User: Here are a target, a periplasmic heavy metal sensor from Scalindua, and a 92-residue minibinder.

Target: MSARLKQVLYSVGIVGAMLLTSNVYSQPKGNNTNRHDQMREEMKAKMQEVFKQLDLSPEQEEQLQAHRKNHRGQTGEFREILKAKRETLKNELQKEELNMEEIYKIHNELKGLHSKKADHRLEGILEVRKILTAEQFRKFCELRKEMRSMKRKGKRKEFY

Starting binder: SEALRRAALKHYADSMKEIVKILEEDDNITADDLIAIFETLFNALDQVGLEDASKLAYYAKEDAIDAAPDATMKDYIEIVKDLRDMVLDELQ

Predicted structure:
């Protein structure tokens, strides 16, 4: 993540923290975990609606849910490993005297991890395409696109 | 106070303008960057009570996590623009 982007996101977080300490707009919302649980349940309901529109068999639905859970778990593992390796490289670059052999070793490990992550992304997409027919896959993509849009054809509709 | 909330909304709108510029100008934006953007925006929009905007940010984050096959950088840029416009509408 670029320094420019980090600074913007940090500034948004600081302003948010100032609002929380001011108690000015404290709604009876739950903590961050409770709000994420609410959104997780809403997302689950929306995906079930998508599955109904695709006319999925019970077997197809089970396969998609299992695939999504597995894919998301693996994506999280890649994120944690990459984060740790980036921190290790950062620490090596800050040393008084650089160990160039160690720096290039870590760099090559990061390149390998990025390559595996790219393969994982494609494999995830292909697994969905194997579970769905070509027609179901096209409709799935269309319905997901609709879920992330508020500006549809001059009609403003809330997500639901 | 309401003055503080409006100052936060203005900062969020300015921040979203800057995020749009970064996404348009930086060819090296990763899915992890998008996840961080939309998680941050979800929390910020929820804190100021913009429920529909916060939901849009959450769904965009979920698409980035899922590596949605039809999602492009242009799509994510449009979502951030939509969020910015929702904040600007609240400020009117």
């Amino acid at each position: 993540m670029s320094a420019r982007l980090k600074q913007v996101l940090y500034s948004v977080g600081i302003v948010g923290a100032m609002l929380l300490t001011s108690n000015v707009y404290s709604q009876p919302k739950g903590n961050n975990t409770n709000r994420h649980d609410q959104m997780r349940e809403e997302m689950k309901a929306k995906m079930q609606e998508v599955f109904k529109q695709l006319d999925l068999s019970p077997e197809q639905e089970e396969q998609l849910q299992a695939h999504r859970k597995n894919h998301r778990g693996q994506t999280g593992e890649f994120r944690e490993i990459l984060k740790a390796k980036r921190e290790t490289l950062k620490n090596e670059l800050q040393k008084e005297e650089l160990n160039m052999e160690e720096i290039y070793k870590i760099h090559n490990e990061l390149k390998g991890l990025h390559s595996k992550k790219a393969d994982h992304r494609l494999e995830g997409i292909l697994e969905v395409r194997k579970i769905l027919t070509a027609e179901q896959f096209r409709k799935f993509c269309e319905l997901r696109k609709e879920m992330r849009s508020m500006k549809r054809k001059g009609k403003r509709k809330e997500f639901y | 106070s309401e003055a503080l909330r409006r100052a936060a909304l203005k900062h969020y709108a300015d921040s979203m303008k800057e995020i749009v510029k970064i996404l348009e100008e930086d060819d090296n934006i990763t899915a992890d960057d998008l996840i961080a953007i939309f998680e941050t925006l979800f929390n910020a929009l929820d804190q100021v009570g913009l429920e529909d905007a916060s939901k849009l940010a959450y769904y965009a984050k979920e698409d980035a996590i899922d590596a949605a096959p039809d999602a492009t950088m242009k799509d994510y840029i449009e979502i951030v623009k939509d969020l910015r416009d929702m904040v600007l509408d609240e400020l009117q």

Where do they meet?

Advisor: Binder helix 1 lies along the target's hydrophobic N-terminal helix, helix 2 reaches from there to target R35 and M39, and helix 3 and the following loop face an arginine-rich surface. All structures and outcomes here are computed, with no binding measurements behind them.

User: What do the binder substitutions E2->L and I37->T do?

Advisor: They are predicted to be neutral, so the parent sequence stays. In helix 2, the smaller T37 keeps target L9 but loses L5. Position 2 goes from grazing target Y25 to no lasting contact.

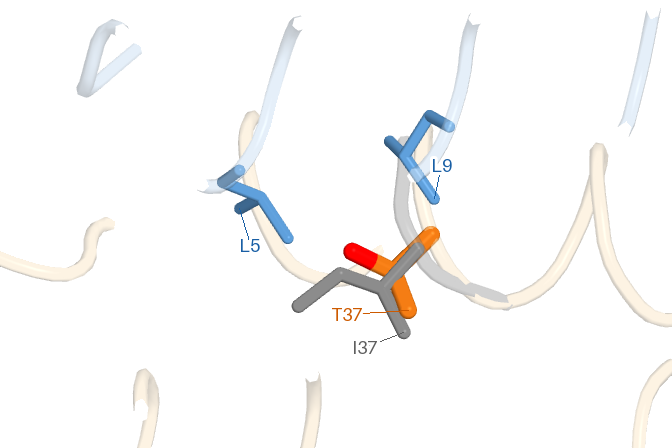
I37->T beside target L5 and L9, with the old side chain gray, the new one orange and target residues blue. Throughout, dashed lines are the polar contacts of just the one model drawn; some don't hold up in repeat predictions, and the text doesn't count them.

User: And M16->L with P69->F?

Advisor: Predicted affinity is higher, and this variant becomes the parent sequence. In the loop, F69 keeps proline's contacts with target I125 and F137, adding C141 and a backbone hydrogen bond to R121. The ring plausibly fills this hydrophobic patch better, although L16, away from the target, could also contribute.

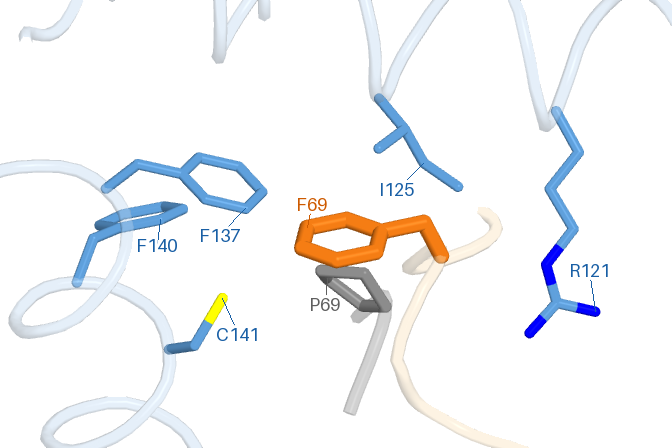
P69->F with target R121, I125, F137 and C141.

User: What about A44->V and M86->E?

Advisor: The pair is predicted to be beneficial and is carried forward. V44 in helix 2 rests against target V12, which alanine only brushes, suggesting a snugger hydrophobic fit. Position 86 in helix 4 shifts from target R152 to M150. Neither substitution can be credited alone.

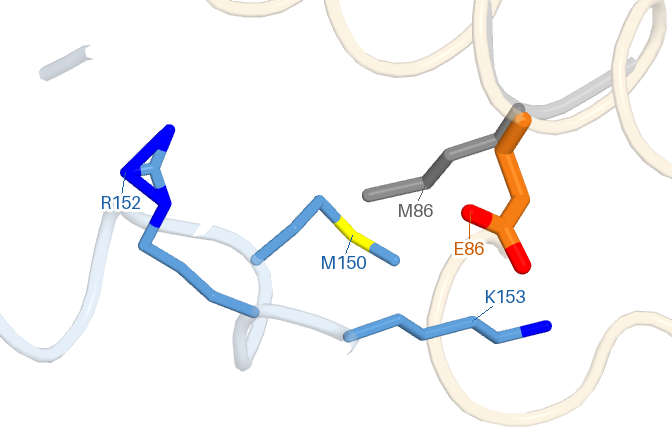
M86->E near target M150 and R152.

User: How do D46->N and E86->R fare?

Advisor: Predicted affinity is essentially unchanged, and neither is kept. N46 still touches target R35 but loses the salt bridge, while R86 brings positive charge near target R152. New hydrogen bonds from binder F42 and S54 to target R35 may compensate.

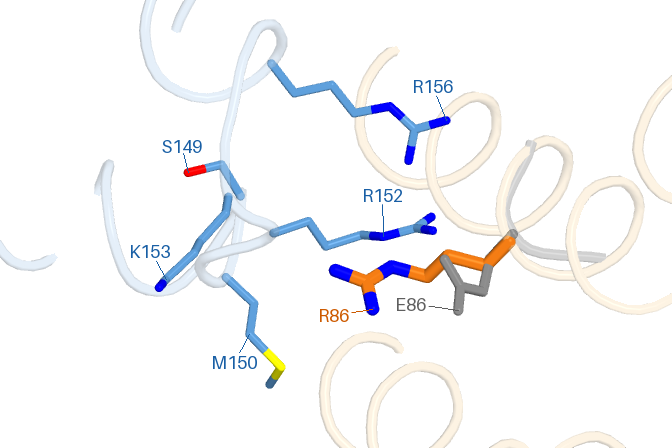
E86->R near target M150 and R152.

User: V48->M with A68->L?

Advisor: This variant underperforms in silico. M48 makes fuller contact with target L19, but L68 trades a backbone hydrogen bond to target R121 for contacts with R68 and H71. Binder F69 also loses target I125, so the larger side chain may displace the loop.

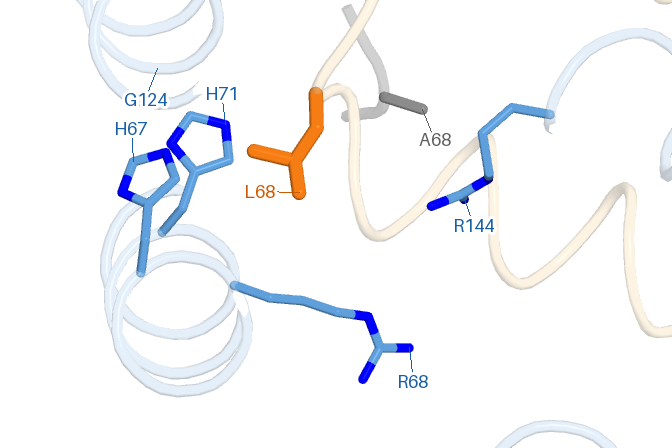
A68->L beside target R68 and H71.

User: What happens with A8->V and K55->L?

Advisor: Predicted affinity is lower. V8 in helix 1 adds target V15 to its L19 contact. In helix 3, L55 still lies against target M39 and E42 but cannot form lysine's salt bridge to E42, a possible cost.

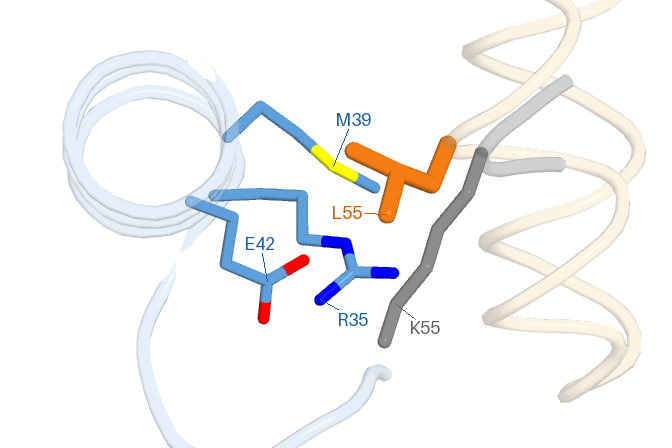
K55->L beside target M39 and E42.

User: And Y59->W with F69->D?

Advisor: The predicted effect is neutral, leaving the parent sequence in place. D69 gives up target I125 and F137 but forms a salt bridge with R148. W59 leaves target M39 and reaches M47, M147 and F159. Gains and losses may cancel.

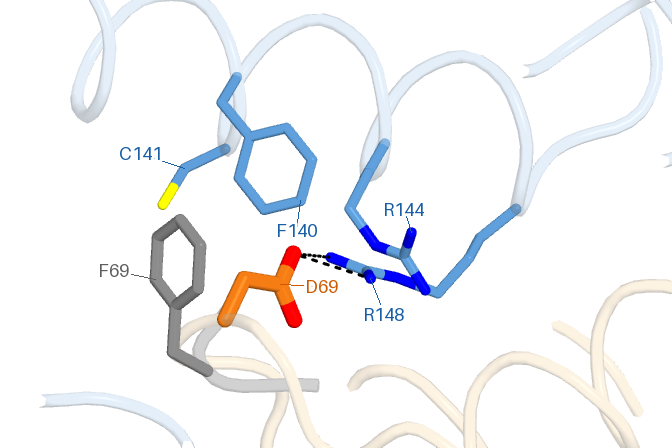
F69->D near target F140, C141, R144 and R148, with the old binder laid onto the new pose.

User: What about H11->M and E39->L?

Advisor: The variant is predicted to bind more weakly. Two hydrogen bonds disappear, from binder H11 to target S11 and from binder E39 to target H36. M11 touches target V15 and M18, while L39 scarcely reaches H36.

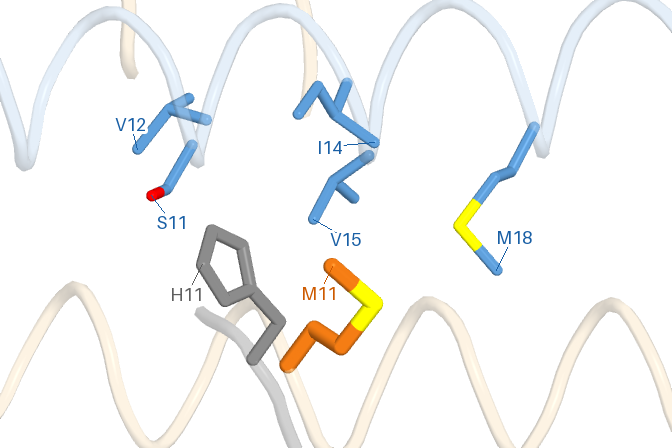
H11->M near target S11, V15 and M18.

User: And H11->L with Q47->K?

Advisor: These come out level with the parent sequence in silico and are not kept. L11 contacts target I14 and V15, and K47 retains L20 but loses G16. The bond to target S11 is again absent, hinting that E39->L is the costlier substitution in the previous variant.

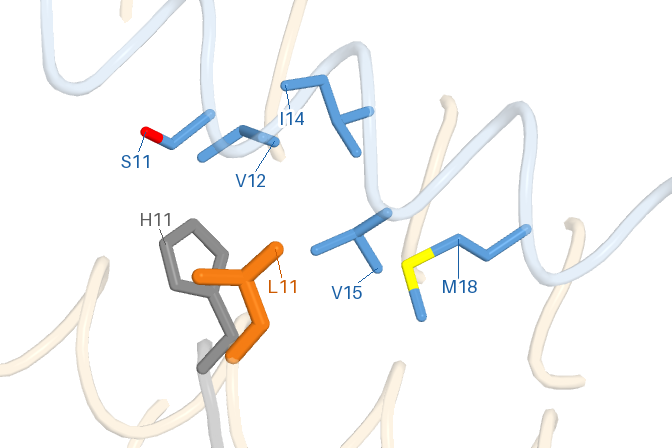
H11->L near target S11, I14 and V15.

User: How about L4->V and Q47->F?

Advisor: Predicted affinity holds steady, so the parent sequence stands. The shorter V4 loses target V24 and only skims L19. F47 keeps target L20, as glutamine and lysine do, suggesting a tolerant position.

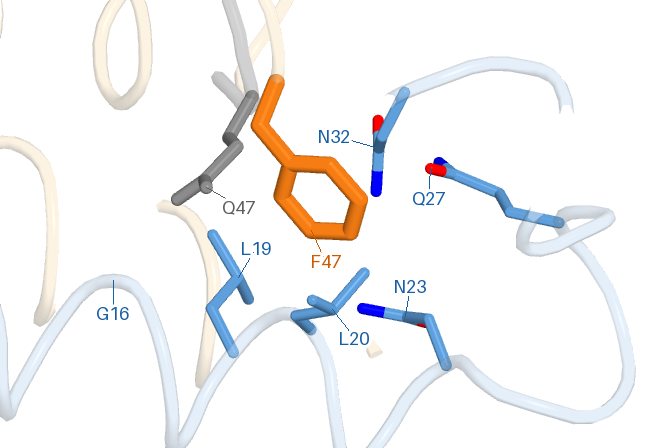
Q47->F near target G16 and L20.

User: E62->L with F69->Q?

Advisor: Together they are predicted to be deleterious. L62 in helix 3 keeps target M43 but forfeits salt bridges to R68 and R72. Q69 leaves target F137, F140 and C141 and hydrogen-bonds to H67. Either loss could matter.

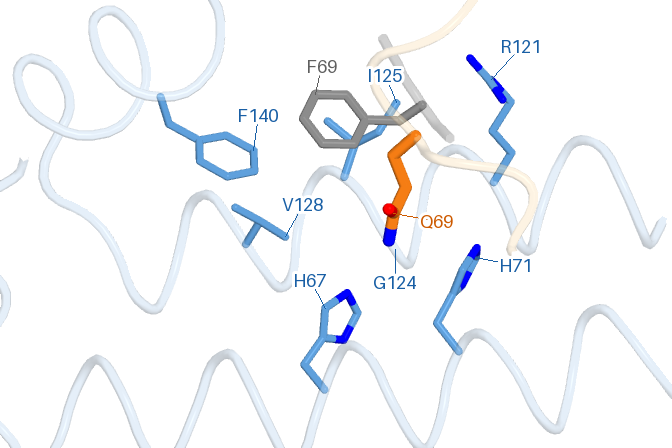
F69->Q among target H67, H71, R121 and I125.

User: What do D33->F and A64->Y do?

Advisor: They lower predicted affinity. F33 in helix 2 keeps target L5 but loses M1, and position 64 stays off the target. Salt bridges from binder E25 to target R4 and binder E62 to target R68 vanish, though the local contacts do not explain why.

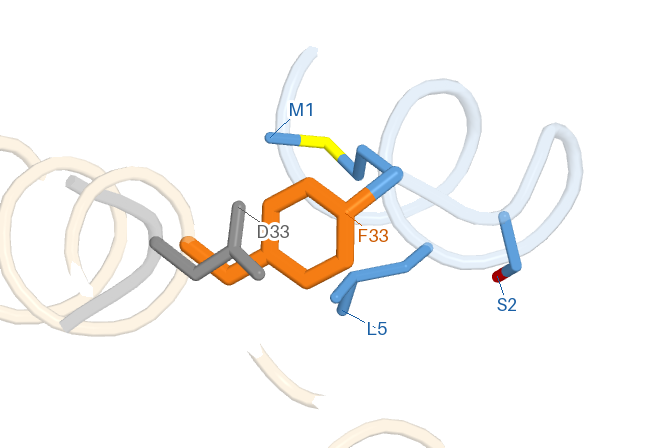
D33->F near target M1 and L5.

User: And E62->R with A67->S?

Advisor: Weaker binding is predicted. R62 loses the salt bridges to target R68 and R72, and S67 loosens the loop's contact with T75. Both replacements of E62 occur in underperforming variants, suggesting that an acid suits this spot.

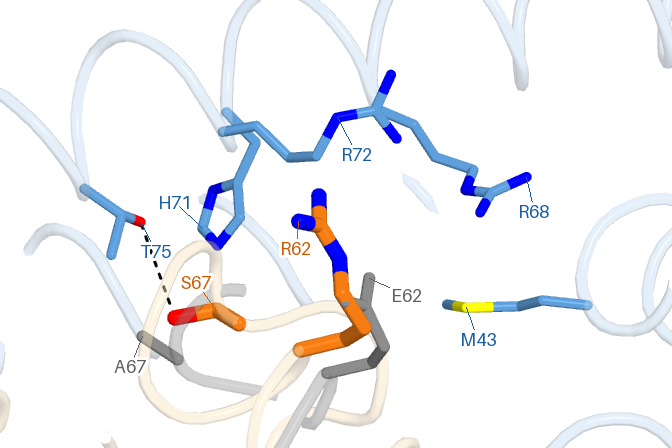
E62->R and A67->S near target R68, R72 and T75.

User: What about V48->H and K55->Y?

Advisor: Predicted affinity is far lower. H48, like valine, hardly meets target L19. Y55 gains target M43, K46, M150 and a hydrogen bond to the M147 backbone, but loses the E42 salt bridge, as leucine does. That loss may contribute, as may placing polar histidine at a hydrophobic position.

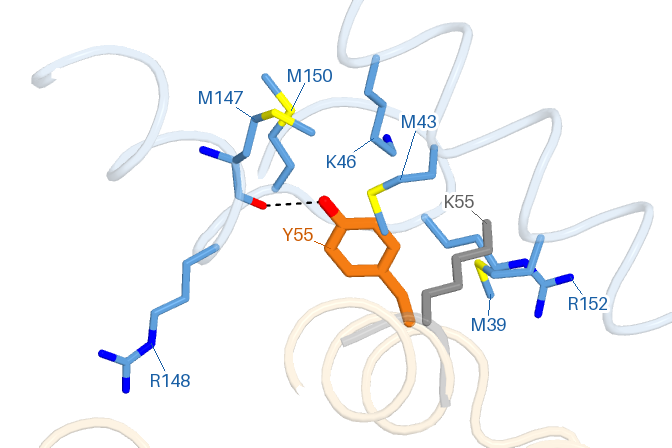
K55->Y among target M39, M43, K46 and M147.

User: K21->E with A67->D?

Advisor: This variant outperforms in silico and becomes the parent sequence. E21 in helix 1 forms a salt bridge with target R4, which lysine only grazes. D67 keeps target T75 and adds salt bridges to K117 and R121. Both put acids beside basic residues, a likely source of the gain.

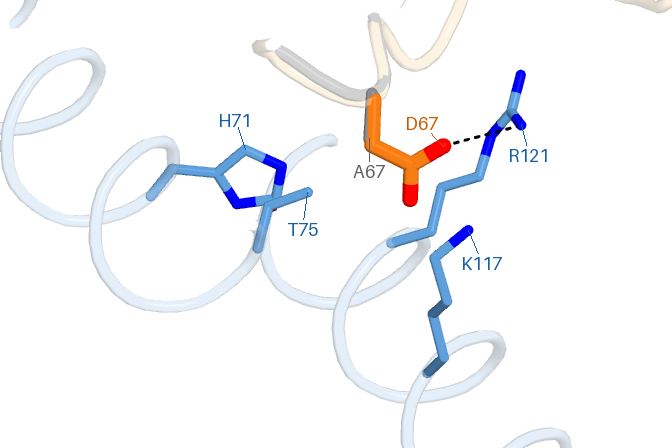
A67->D with target T75, K117 and R121.

User: And D67->W with Q92->E?

Advisor: The pair is predicted to be strongly deleterious. W67 lies against target K117 and R121 but cannot pair with their charges, and it loses T75. Binder position 92 has no stable target contact either way, so position 67 is the likelier cause.

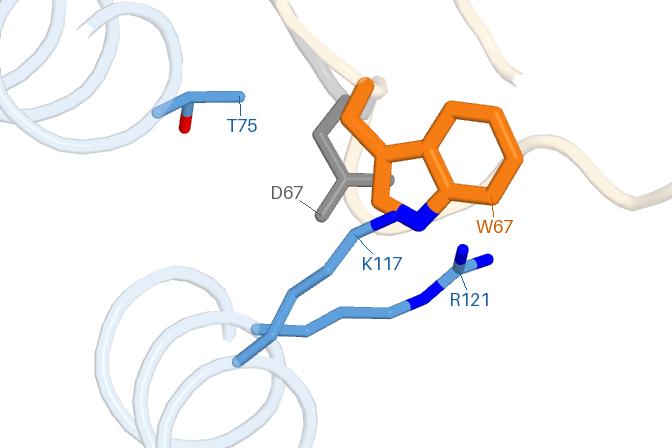
D67->W near target T75, K117 and R121.

User: How do I22->D and D85->Y fare?

Advisor: The variant is predicted to bind more weakly. D22 gains a salt bridge to target R4, but binder E18 loses its own, and a charge now sits against hydrophobic target L5. That may outweigh the new contacts of Y85 with target R152, R156 and F159.

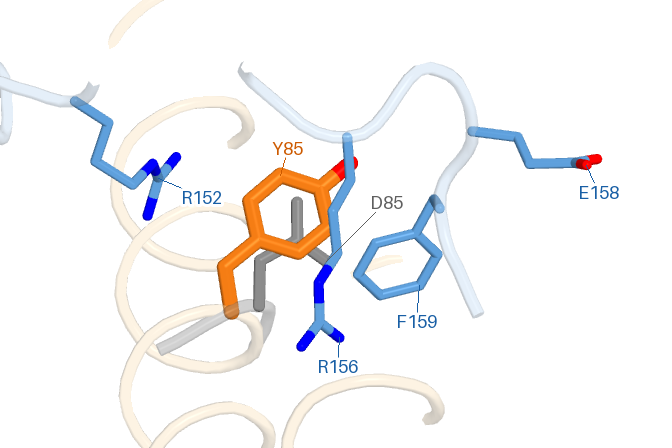
D85->Y near target R152, R156 and F159.

User: Which design is best overall?

Advisor: The one carrying M16->L, K21->E, A44->V, A67->D, P69->F and M86->E, which far outperforms the start in silico and has a confidently predicted interface.

Its sequence: SEALRRAALKHYADSLKEIVEILEEDDNITADDLIAIFETLFNVLDQVGLEDASKLAYYAKEDAIDDAFDATMKDYIEIVKDLRDEVLDELQ

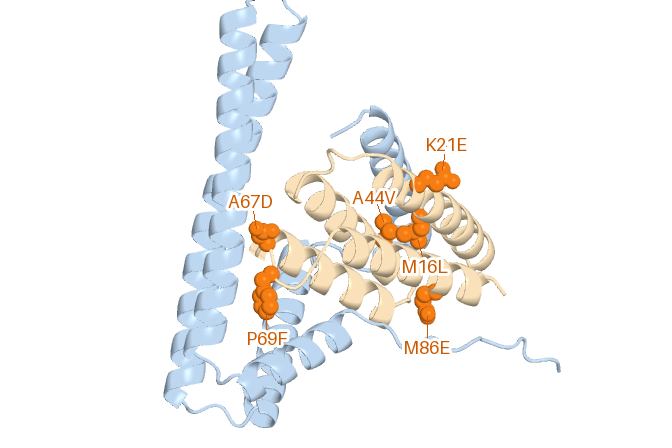
The final complex, with the target pale blue, the binder pale orange and the side chains that differ from the start as orange spheres.

User: What does this target want from a binder?

Advisor: The predictions favor acids facing its basic residues: binder E18, E21 and E25 at target R4, binder E62 and D66 at target R68 and R72, and binder D67 at target K117 and R121. Binder K55 supplies the opposite charge for target E42, and binder E39 hydrogen-bonds to target H36.

They also favor hydrophobic side chains at binder I22 and V44, against the target's N-terminal helix, and at F69, against target I125, F137 and F140. Binder positions 11 and 47 appear more tolerant.

They disfavor removing the charge at binder 55, 62 or 67, enlarging 48 or 68, and placing an acid at 22. Since the substitutions come in pairs, these preferences for single positions remain inferences.